Target, an RNA-binding S4 domain-containing protein from Verrucomicrobiota: MRLDQWLWCVRLYKSRSIAVEAIRAGHVKIGDAETKPAREVHPGDVVHARVGDHVRVLKAIGAPRSRVSAREVPGFAEDLTPPPVPAPPPGLGEPMVARRPRGAGRPTKRERRQIDGLLGA

Starting design, a 64-residue minibinder: SLLALFRRIQRAAARGDVDAVNRIYDAHLDAEEAMGKPSPEERAIMRRTNAFVDDFRERMERAQ

Computed backbone of the complex, before any changes:
């Protein structure tokens, strides 16, 4: 499945044309590389995509036949987006697939971005 | 050409063939990549095609 279609099918972008423009603008990378809309998505690909003011990180599990509901997305894309660095309260409308350390919307002391760059290494 | 592909998309949409619209839109996007920098006329066709496909898809989802 083409990357532009996959991004739309897993609901990362509102329309396929928006996904295409994002890829062409260099907002989407697989691994550390910019890519093309027609790039074929393979299981295990780690997609970094800028959506608005946020960067989303999705690992491809598979390619759905068509655009899936938000509830079905976890079967095709694993959300690896790092939790926000301890910062002002995040929006509480978090991605449905994402479960963060309990209290993801719970603010702690303001901490600058720091060690989160070592996120799973 | 982009115009020829857009006309094919319109014909597929007129018969309600969602799979054909998606397939021909793939071809439209591939042609865009192959052409390099589009002319102003080509950009206009691209915008019209995007708007048409988005509208068709919304209408088909609402009807089902």
């Amino acid at each position: 499945m083409r990357l532009d279609q996959w991004l739309w099918c897993v609901r990362l972008y509102k329309s396929r044309s928006i996904a295409v423009e994002a890829i062409r603008a260099g907002h989407v990378k697989i691994g550390d590389a910019e890519t093309k809309p027609a790039r074929e998505v393979h299981p295990g690909d780690v997609v970094h995509a800028r959506v608005g003011d946020h960067v989303r990180v999705l690992k491809a599990i598979g390619a759905p036949r068509s655009r899936v509901s938000a509830r079905e997305v976890p079967g095709f894309a694993e959300d690896l987006t790092p939790p926000p660095v301890p910062a002002p309260p995040p929006g509480l409308g978090e991605p449905m697939v994402a479960r963060r350390p309990r209290g993801a919307g719970r603010p702690t002391k303001r901490e600058r971005r720091q060690i989160d760059g070592l996120l799973g290494a | 050409s982009l115009l020829a592909l857009f006309r094919r998309i319109q014909r597929a949409a007129a018969r309600g063939d969602v799979d054909a619209v998606n397939r021909i839109y793939d071809a439209h996007l591939d042609a865009e990549e192959a052409m390099g920098k589009p002319s102003p006329e080509e950009r206009a066709i691209m915008r019209r095609t995007n708007a048409f496909v988005d509208d068709f898809r919304e209408r088909m989802e609402r009807a089902q």

The target site is rich in arginine. Its helices supply Asp4, Gln5, Trp8, Arg16, Ser17, Val20 and Arg24, and its loops supply Arg2, Arg11, Ser15, Pro37, Ala38 and Arg67. The binder faces it with helix 2 and helix 3.

Every structure here is computed, and every binding outcome is inferred from those models without measurement. Each trial mutates the incumbent, the best binder so far, and is compared with it.

## Trial 1

Problem: Binder Tyr25 on helix 2 rests against target Arg16, and binder Asn50 on helix 3 against target Ser17. Are Y25W and N50S together positive, negative or null for predicted affinity?

Solution: Strongly negative, most likely. The variant cannot be placed reliably, so no contacts explain the loss and neither mutation can be singled out. The starting design remains the incumbent.

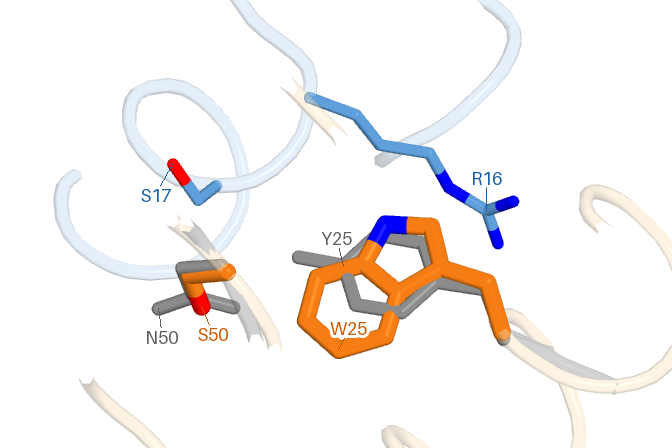
Y25W and N50S on the earlier pose near target Arg16 and Ser17, with old side chains gray, new ones orange and target residues blue. Only one of the repeated predictions is pictured each time, with dashes for its possible hydrogen bonds; the text counts only contacts that most of the models share.

## Trial 2

Problem: Binder Asn22 on helix 2 grazes target Arg16, while binder Glu42 on helix 3 has no lasting contact. What is the binding outcome of N22Q with E42D?

Solution: Improved binding is predicted, and both mutations carry forward. Gln22 meets target Gln5 and hydrogen-bonds to it, while Asp42 stays uninvolved. Binder Arg57 also comes near the like charge of target Arg16. Glutamine's longer reach may help, though this trial cannot separate the mutations.

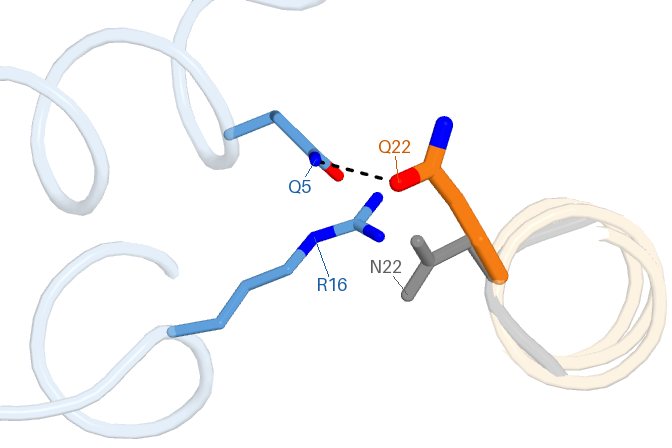
N22Q near target Gln5 and Arg16, with the old binder laid onto the new pose.

## Trial 3

Problem: Binder Gln22 touches and hydrogen-bonds to target Gln5. Is predicted binding lower or higher after the reversal Q22N?

Solution: Lower, so Gln22 stays. Asn22, one methylene shorter, keeps no steady contact. Because Asp42 is still present, this points to position 22 as the source of the earlier gain.

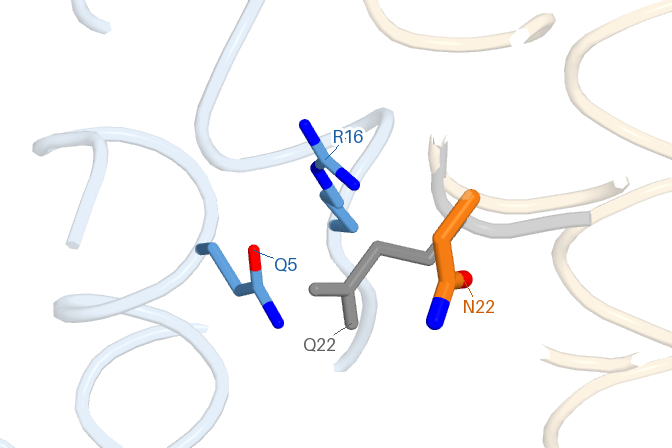
Q22N beside target Gln5 and Arg16.

## Trial 4

Problem: Binder Glu32 on helix 2 lies against target Arg24 and forms a salt bridge with it. Is E32M positive, negative or null for predicted affinity?

Solution: Very negative, most likely, and Glu32 is kept. The model finds no dependable pose. Methionine offers length without charge, so losing the salt bridge is a plausible cause.

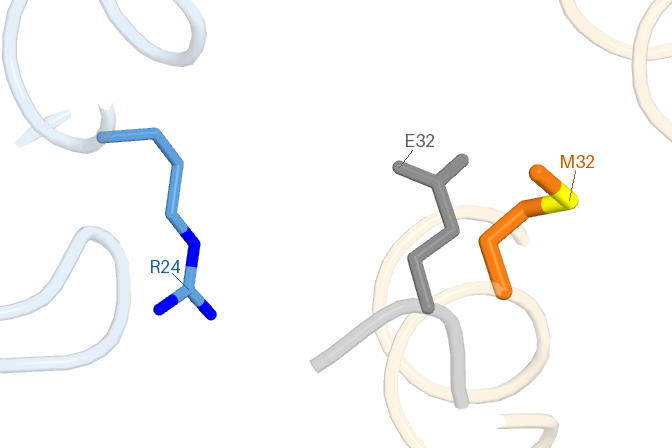
E32M beside target Arg24.

## Trial 5

Problem: Binder Arg59 on helix 3 has no persistent contact with the target. How does R59Q affect binding?

Solution: Predicted binding is about unchanged, and the incumbent stands. Gln59 makes no lasting contact either, though binder Leu29 now touches target Arg2. Position 59 probably contributes little to the interface.

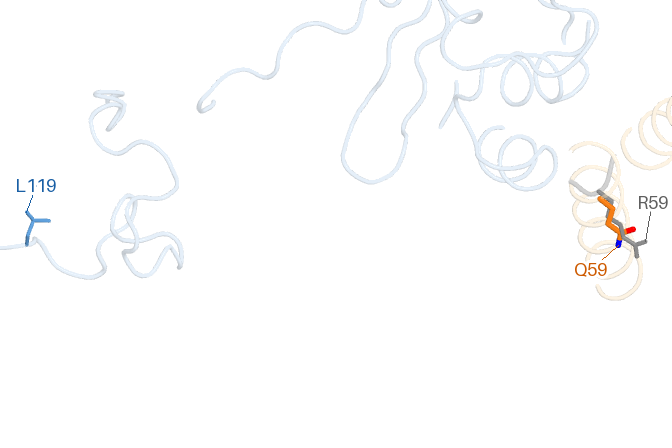
R59Q shown with target Leu119.

## Trial 6

Problem: Binder Asn50 sits against target Ser17. Is modelled binding lower or higher after N50D?

Solution: Lower, and the mutation is dropped. Asp50 still touches target Ser17, so the contacts do not explain the decline. The new negative charge may be unwelcome near target Glu21, even on a largely basic site.

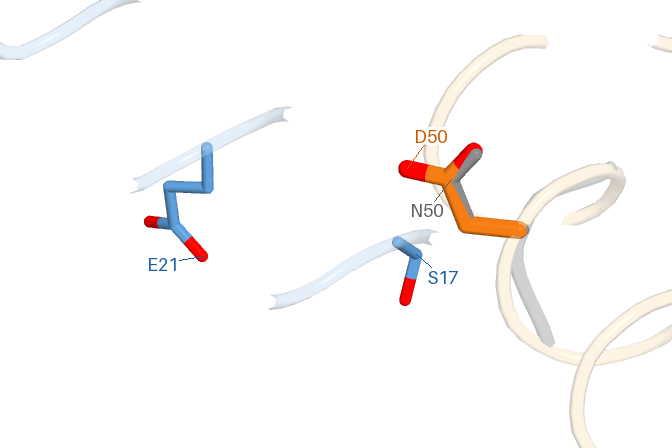
N50D with target Ser17 and Glu21.

## Trial 7

Problem: Binder Glu32 and Glu33 on helix 2 both form salt bridges with target Arg24, and Glu33 also touches target Pro37. Does E32M with E33R rate as positive, negative or null for predicted affinity?

Solution: Heavily negative, most likely, and neither is kept. No trustworthy pose emerges. Removing both acids and setting a positive charge opposite target Arg24 probably turns attraction into repulsion, but E32M alone already causes a large loss.

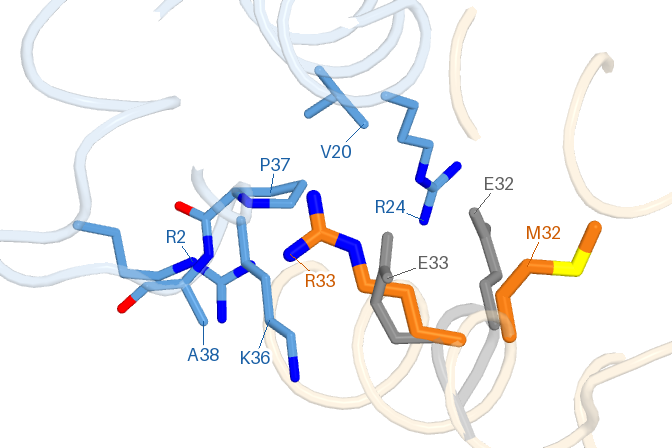
E32M and E33R on the earlier pose, with target Arg2, Val20, Arg24 and Pro37.

## Trial 8

Problem: Binder Gln22 lies against target Gln5 and shares a hydrogen bond with it. What binding outcome follows Q22R?

Solution: Essentially unchanged binding is predicted, so Gln22 remains. Arg22 only brushes target Gln5 and Arg16, while binder Arg57 is no longer close to target Arg16. Eased repulsion may offset the lost hydrogen bond, or side-chain length may matter more here than that particular bond.

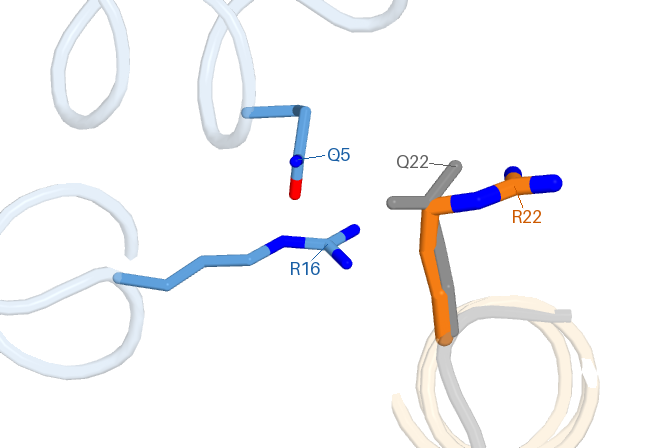
Q22R with target Gln5 and Arg16.

## Trial 9

Problem: Binder Glu33 pairs with target Arg24 and touches target Pro37, while binder Glu61 on helix 3 forms a salt bridge with target Arg67. Is predicted binding lower or higher after E33I with E61I?

Solution: Much lower, and the incumbent holds. The variant's placement is uncertain. Isoleucine can make neither salt bridge, which probably matters, but the loss cannot be apportioned between the mutations.

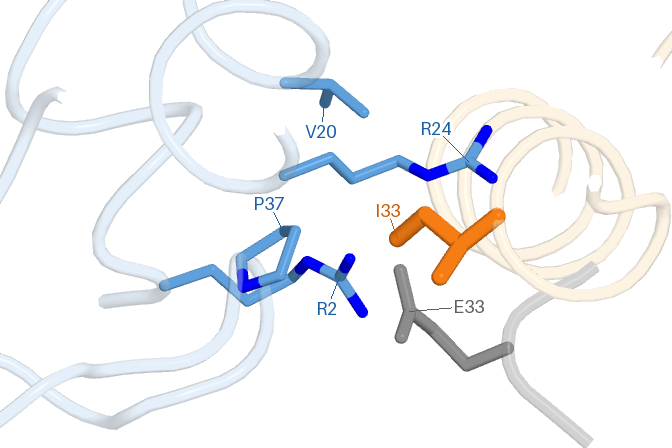
E33I with target Arg2, Val20, Arg24 and Pro37.

## Trial 10

Problem: Binder Asp54 on helix 3 nestles against target Ser15 and hydrogen-bonds to target Ser15 and Ser17. Is D54N positive, negative or null for computed affinity?

Solution: Sharply negative, most likely, so Asp54 stays. No reliable pose is found. Asparagine is nearly the same size, which suggests that the serine hydroxyls need a charged carboxylate, with both oxygens able to accept hydrogen bonds.

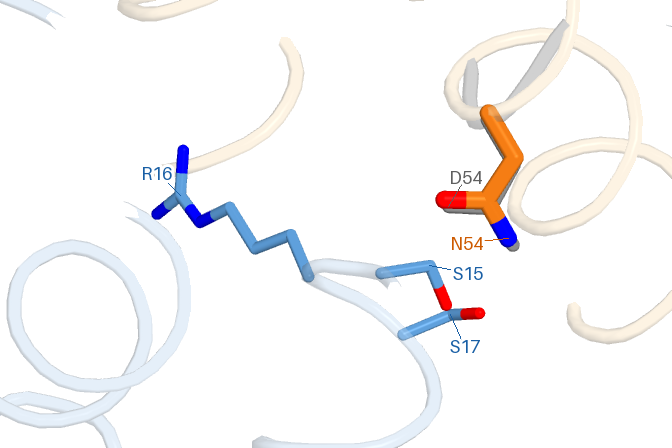
D54N on the earlier pose, with target Ser15, Arg16 and Ser17.

## Trial 11

Problem: Binder Leu29 on helix 2 makes a hydrophobic contact with target Val20, while binder Arg59 has no steady partner. How does binding fare under L29M with R59Q?

Solution: Severely impaired binding is predicted, and both are discarded. The binder has no convincing placement. Since R59Q alone is about neutral, suspicion falls on L29M, whose flexible chain may fit against target Val20 less firmly.

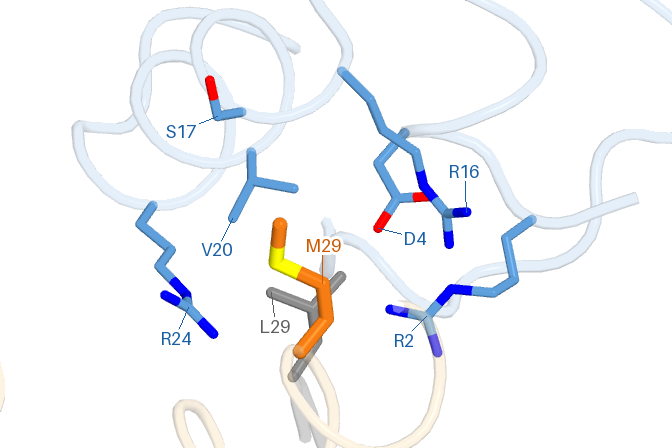
L29M with target Arg16, Ser17, Val20 and Arg24.

## Trial 12

Problem: Binder Leu29 touches target Val20, and binder Glu61 pairs with target Arg67. Is predicted binding lower or higher after L29F with E61T?

Solution: Neither; it is essentially the same, and the incumbent stays. Phe29 spreads across target Arg16, Ser17 and Val20 and makes a backbone hydrogen bond to target Arg24. Thr61 has no lasting contact, and binder Asp54 loses its hold on target Ser15 and Ser17. The ring's broader packing may balance these losses.

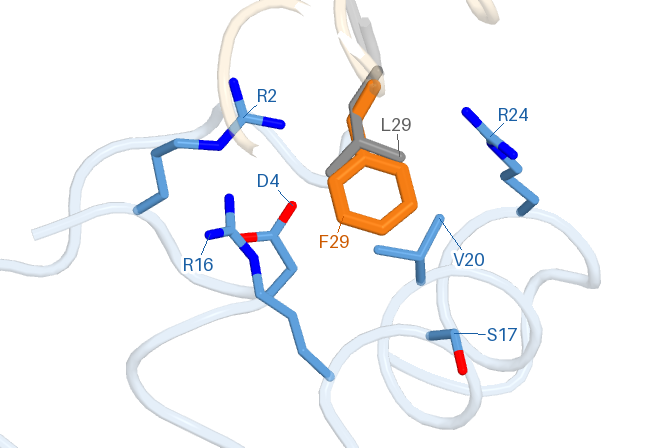
L29F with target Arg16, Ser17, Val20 and Arg24.

## Trial 13

Problem: Binder Asn50 rests on target Ser17. Is N50H positive, negative or null for predicted affinity?

Solution: Positive, most likely, and His50 joins the incumbent. It keeps the contact with target Ser17, and binder Asp54 gains a hydrogen bond to that serine's backbone. The larger, mostly neutral ring may seat helix 3 better against the target.

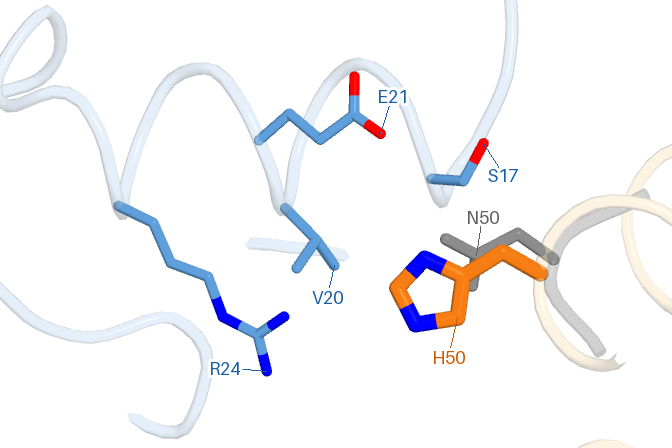
N50H with target Ser17, Val20, Glu21 and Arg24.

## Trial 14

Problem: Binder Asp26 on helix 2 lies against target Arg2 and forms salt bridges with target Arg2 and Arg16. What is the binding outcome of D26T?

Solution: Greatly impaired binding is predicted, so Asp26 is retained. Thr26 still touches target Arg2 and hydrogen-bonds to target Arg16, but the salt bridges vanish. Binder Gln22 loses its bond to target Gln5, and binder Asp54 loses its packing with target Ser15 and its bond to the target Ser17 backbone. The charge at position 26 seems to steady the wider interface.

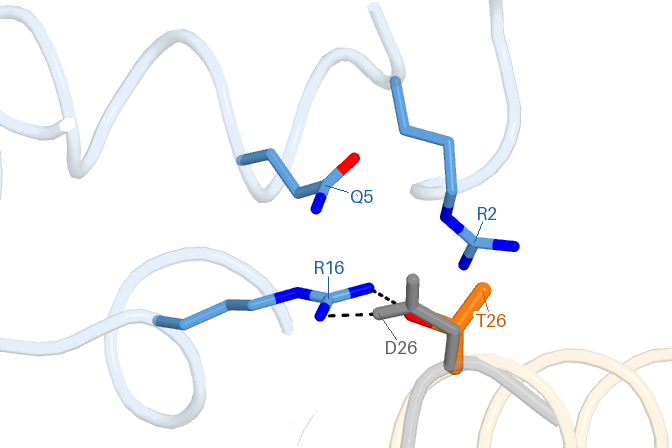
D26T near target Arg2, Gln5 and Arg16, with the old binder laid onto the new pose.

## Trial 15

Problem: Binder Glu33 bridges to target Arg24 and leans on target Pro37. Is computed binding lower or higher after E33P?

Solution: Far lower, and the mutation is rejected. Pro33 only skims target Arg24. The missing salt bridge is a likely cause, and proline, which lacks a backbone amide hydrogen, may also disturb helix 2.

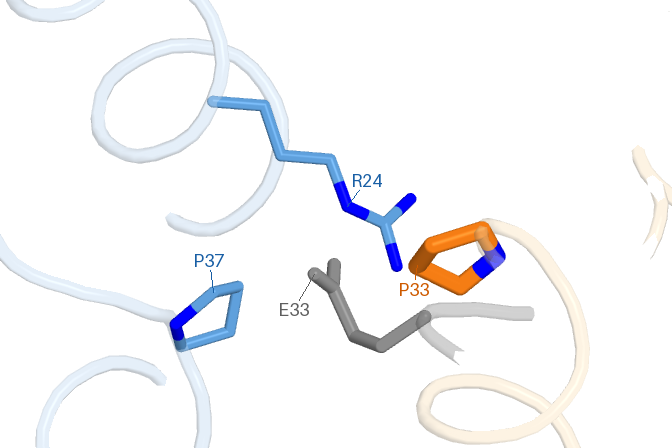
E33P with target Arg24 and Pro37.

## Trial 16

Problem: Binder Asp54 touches target Ser15 and hydrogen-bonds to target Ser15 and Ser17, including the latter's backbone. Is D54E positive, negative or null for predicted affinity?

Solution: Strongly negative, most likely, and Asp54 remains. Glu54 still touches target Ser15 but trades the serine bonds for one to the backbone of target Arg16. Binder His50 gains a hydrogen bond to target Ser17, while binder Glu61 loses its salt bridge with target Arg67. The charge is conserved, so the extra methylene probably carries the carboxylate past its partners.

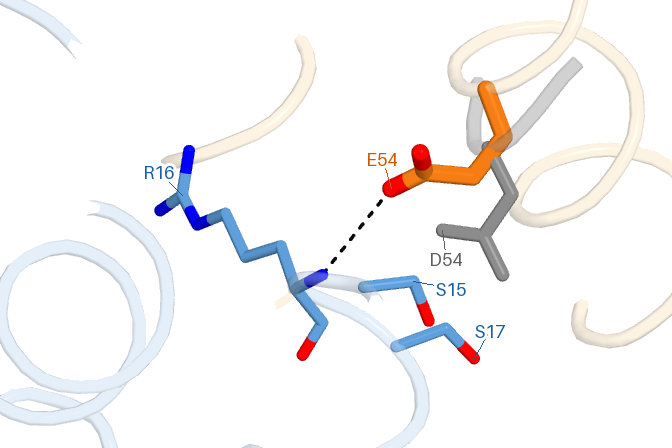
D54E with target Ser15, Arg16 and Ser17.

## Trial 17

Problem: Binder Glu33 has its salt bridge with target Arg24 and its contact with target Pro37. What does E33M do to binding?

Solution: Predicted binding is badly impaired, and Glu33 stays. Met33 makes only glancing contact with those residues, and binder Glu32 no longer lies snugly against target Arg24. Methionine suits helices well, so the lost charge is the likelier explanation.

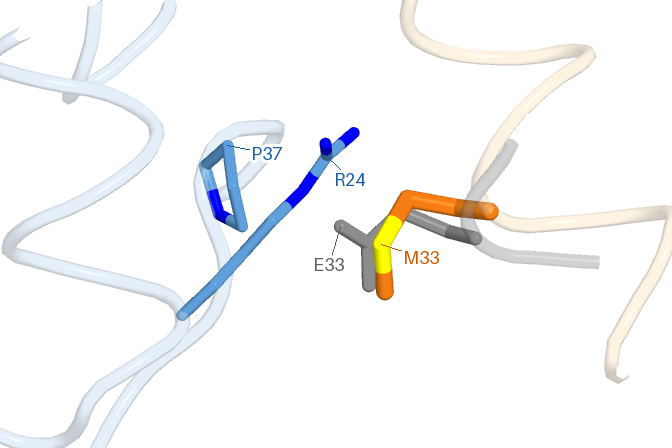
E33M with target Arg24 and Pro37.

## Trial 18

Problem: Binder Glu32 runs alongside target Arg24 in a salt bridge. Is predicted binding lower or higher after E32Q?

Solution: Lower, so the incumbent is unchanged. Gln32 still touches target Arg24 and hydrogen-bonds to it, but binder Asp26 loses its salt bridge with target Arg2. A neutral amide appears to replace the acid only in part.

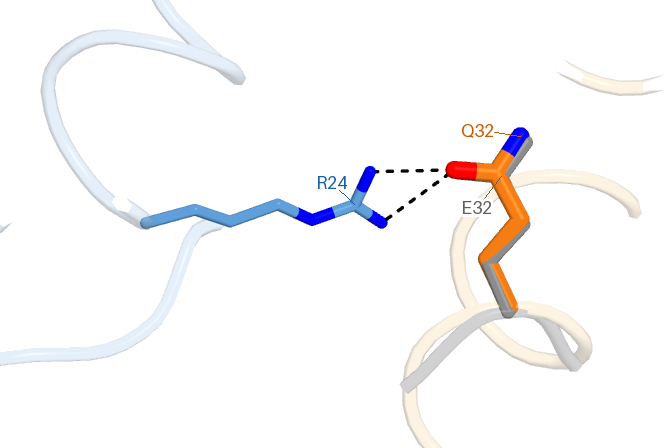
E32Q beside target Arg24.

## Trial 19

Problem: Binder Arg57 on helix 3 lies against target Trp8. Is R57N positive, negative or null for predicted affinity?

Solution: Strongly positive, most likely, and Asn57 is adopted. It keeps the contact with target Trp8. Binder Gln22 switches its hydrogen bond from target Gln5 to target Arg16, and binder Asp26 comes near the like charge of target Asp4. These shifts hardly explain so large a gain. Removing a positive charge that faces an arginine-rich surface plausibly relieves repulsion.

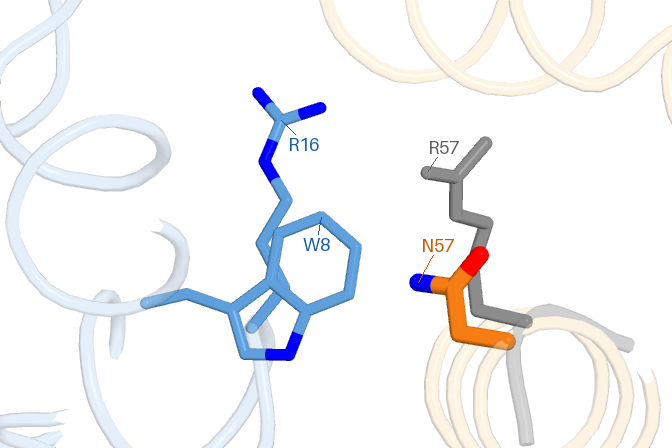
R57N with target Trp8 and Arg16.

## The final design

The best design overall: SLLALFRRIQRAAARGDVDAVQRIYDAHLDAEEAMGKPSPEDRAIMRRTHAFVDDFNERMERAQ

It carries N22Q, E42D, N50H and R57N. Its predicted binding is far better than that of the starting design, and its interface is modelled with confidence.

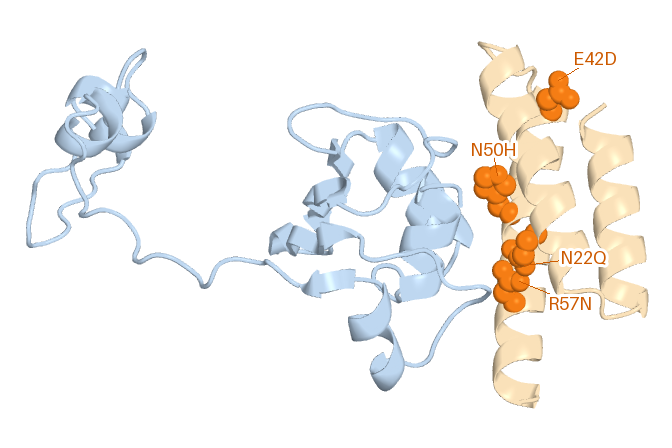
The whole final complex, with the target pale blue, the binder pale orange and side chains that differ from the start as orange spheres.

## What this target wants from a binder

The predictions favor acids placed against the target's arginines. On binder helix 2, Asp26 pairs with target Arg2 and Arg16, and binder Glu32 and Glu33 pair with target Arg24. On binder helix 3, position 54 needs both the charge and the short reach of aspartate to engage target Ser15 and Ser17. Binder Asp30 also pairs with target Arg2, and binder Glu61 with target Arg11 and Arg67, though no trial isolates either.

Around these acids, the models favor binder Leu29 against target Val20, with phenylalanine a possible alternative seen only alongside E61T. Binder Tyr25 stays against target Arg16 but is never varied alone. Elsewhere on the binder, the preferences are a long polar side chain such as glutamine at 22, histidine at 50 against target Ser17, and a small neutral amide at 57 against target Trp8.

The predictions argue against neutralizing the binder's acids at 26, 32, 33 or 54, lengthening Asp54, putting an acid at 50 or keeping arginine at 57, and probably against methionine at 29.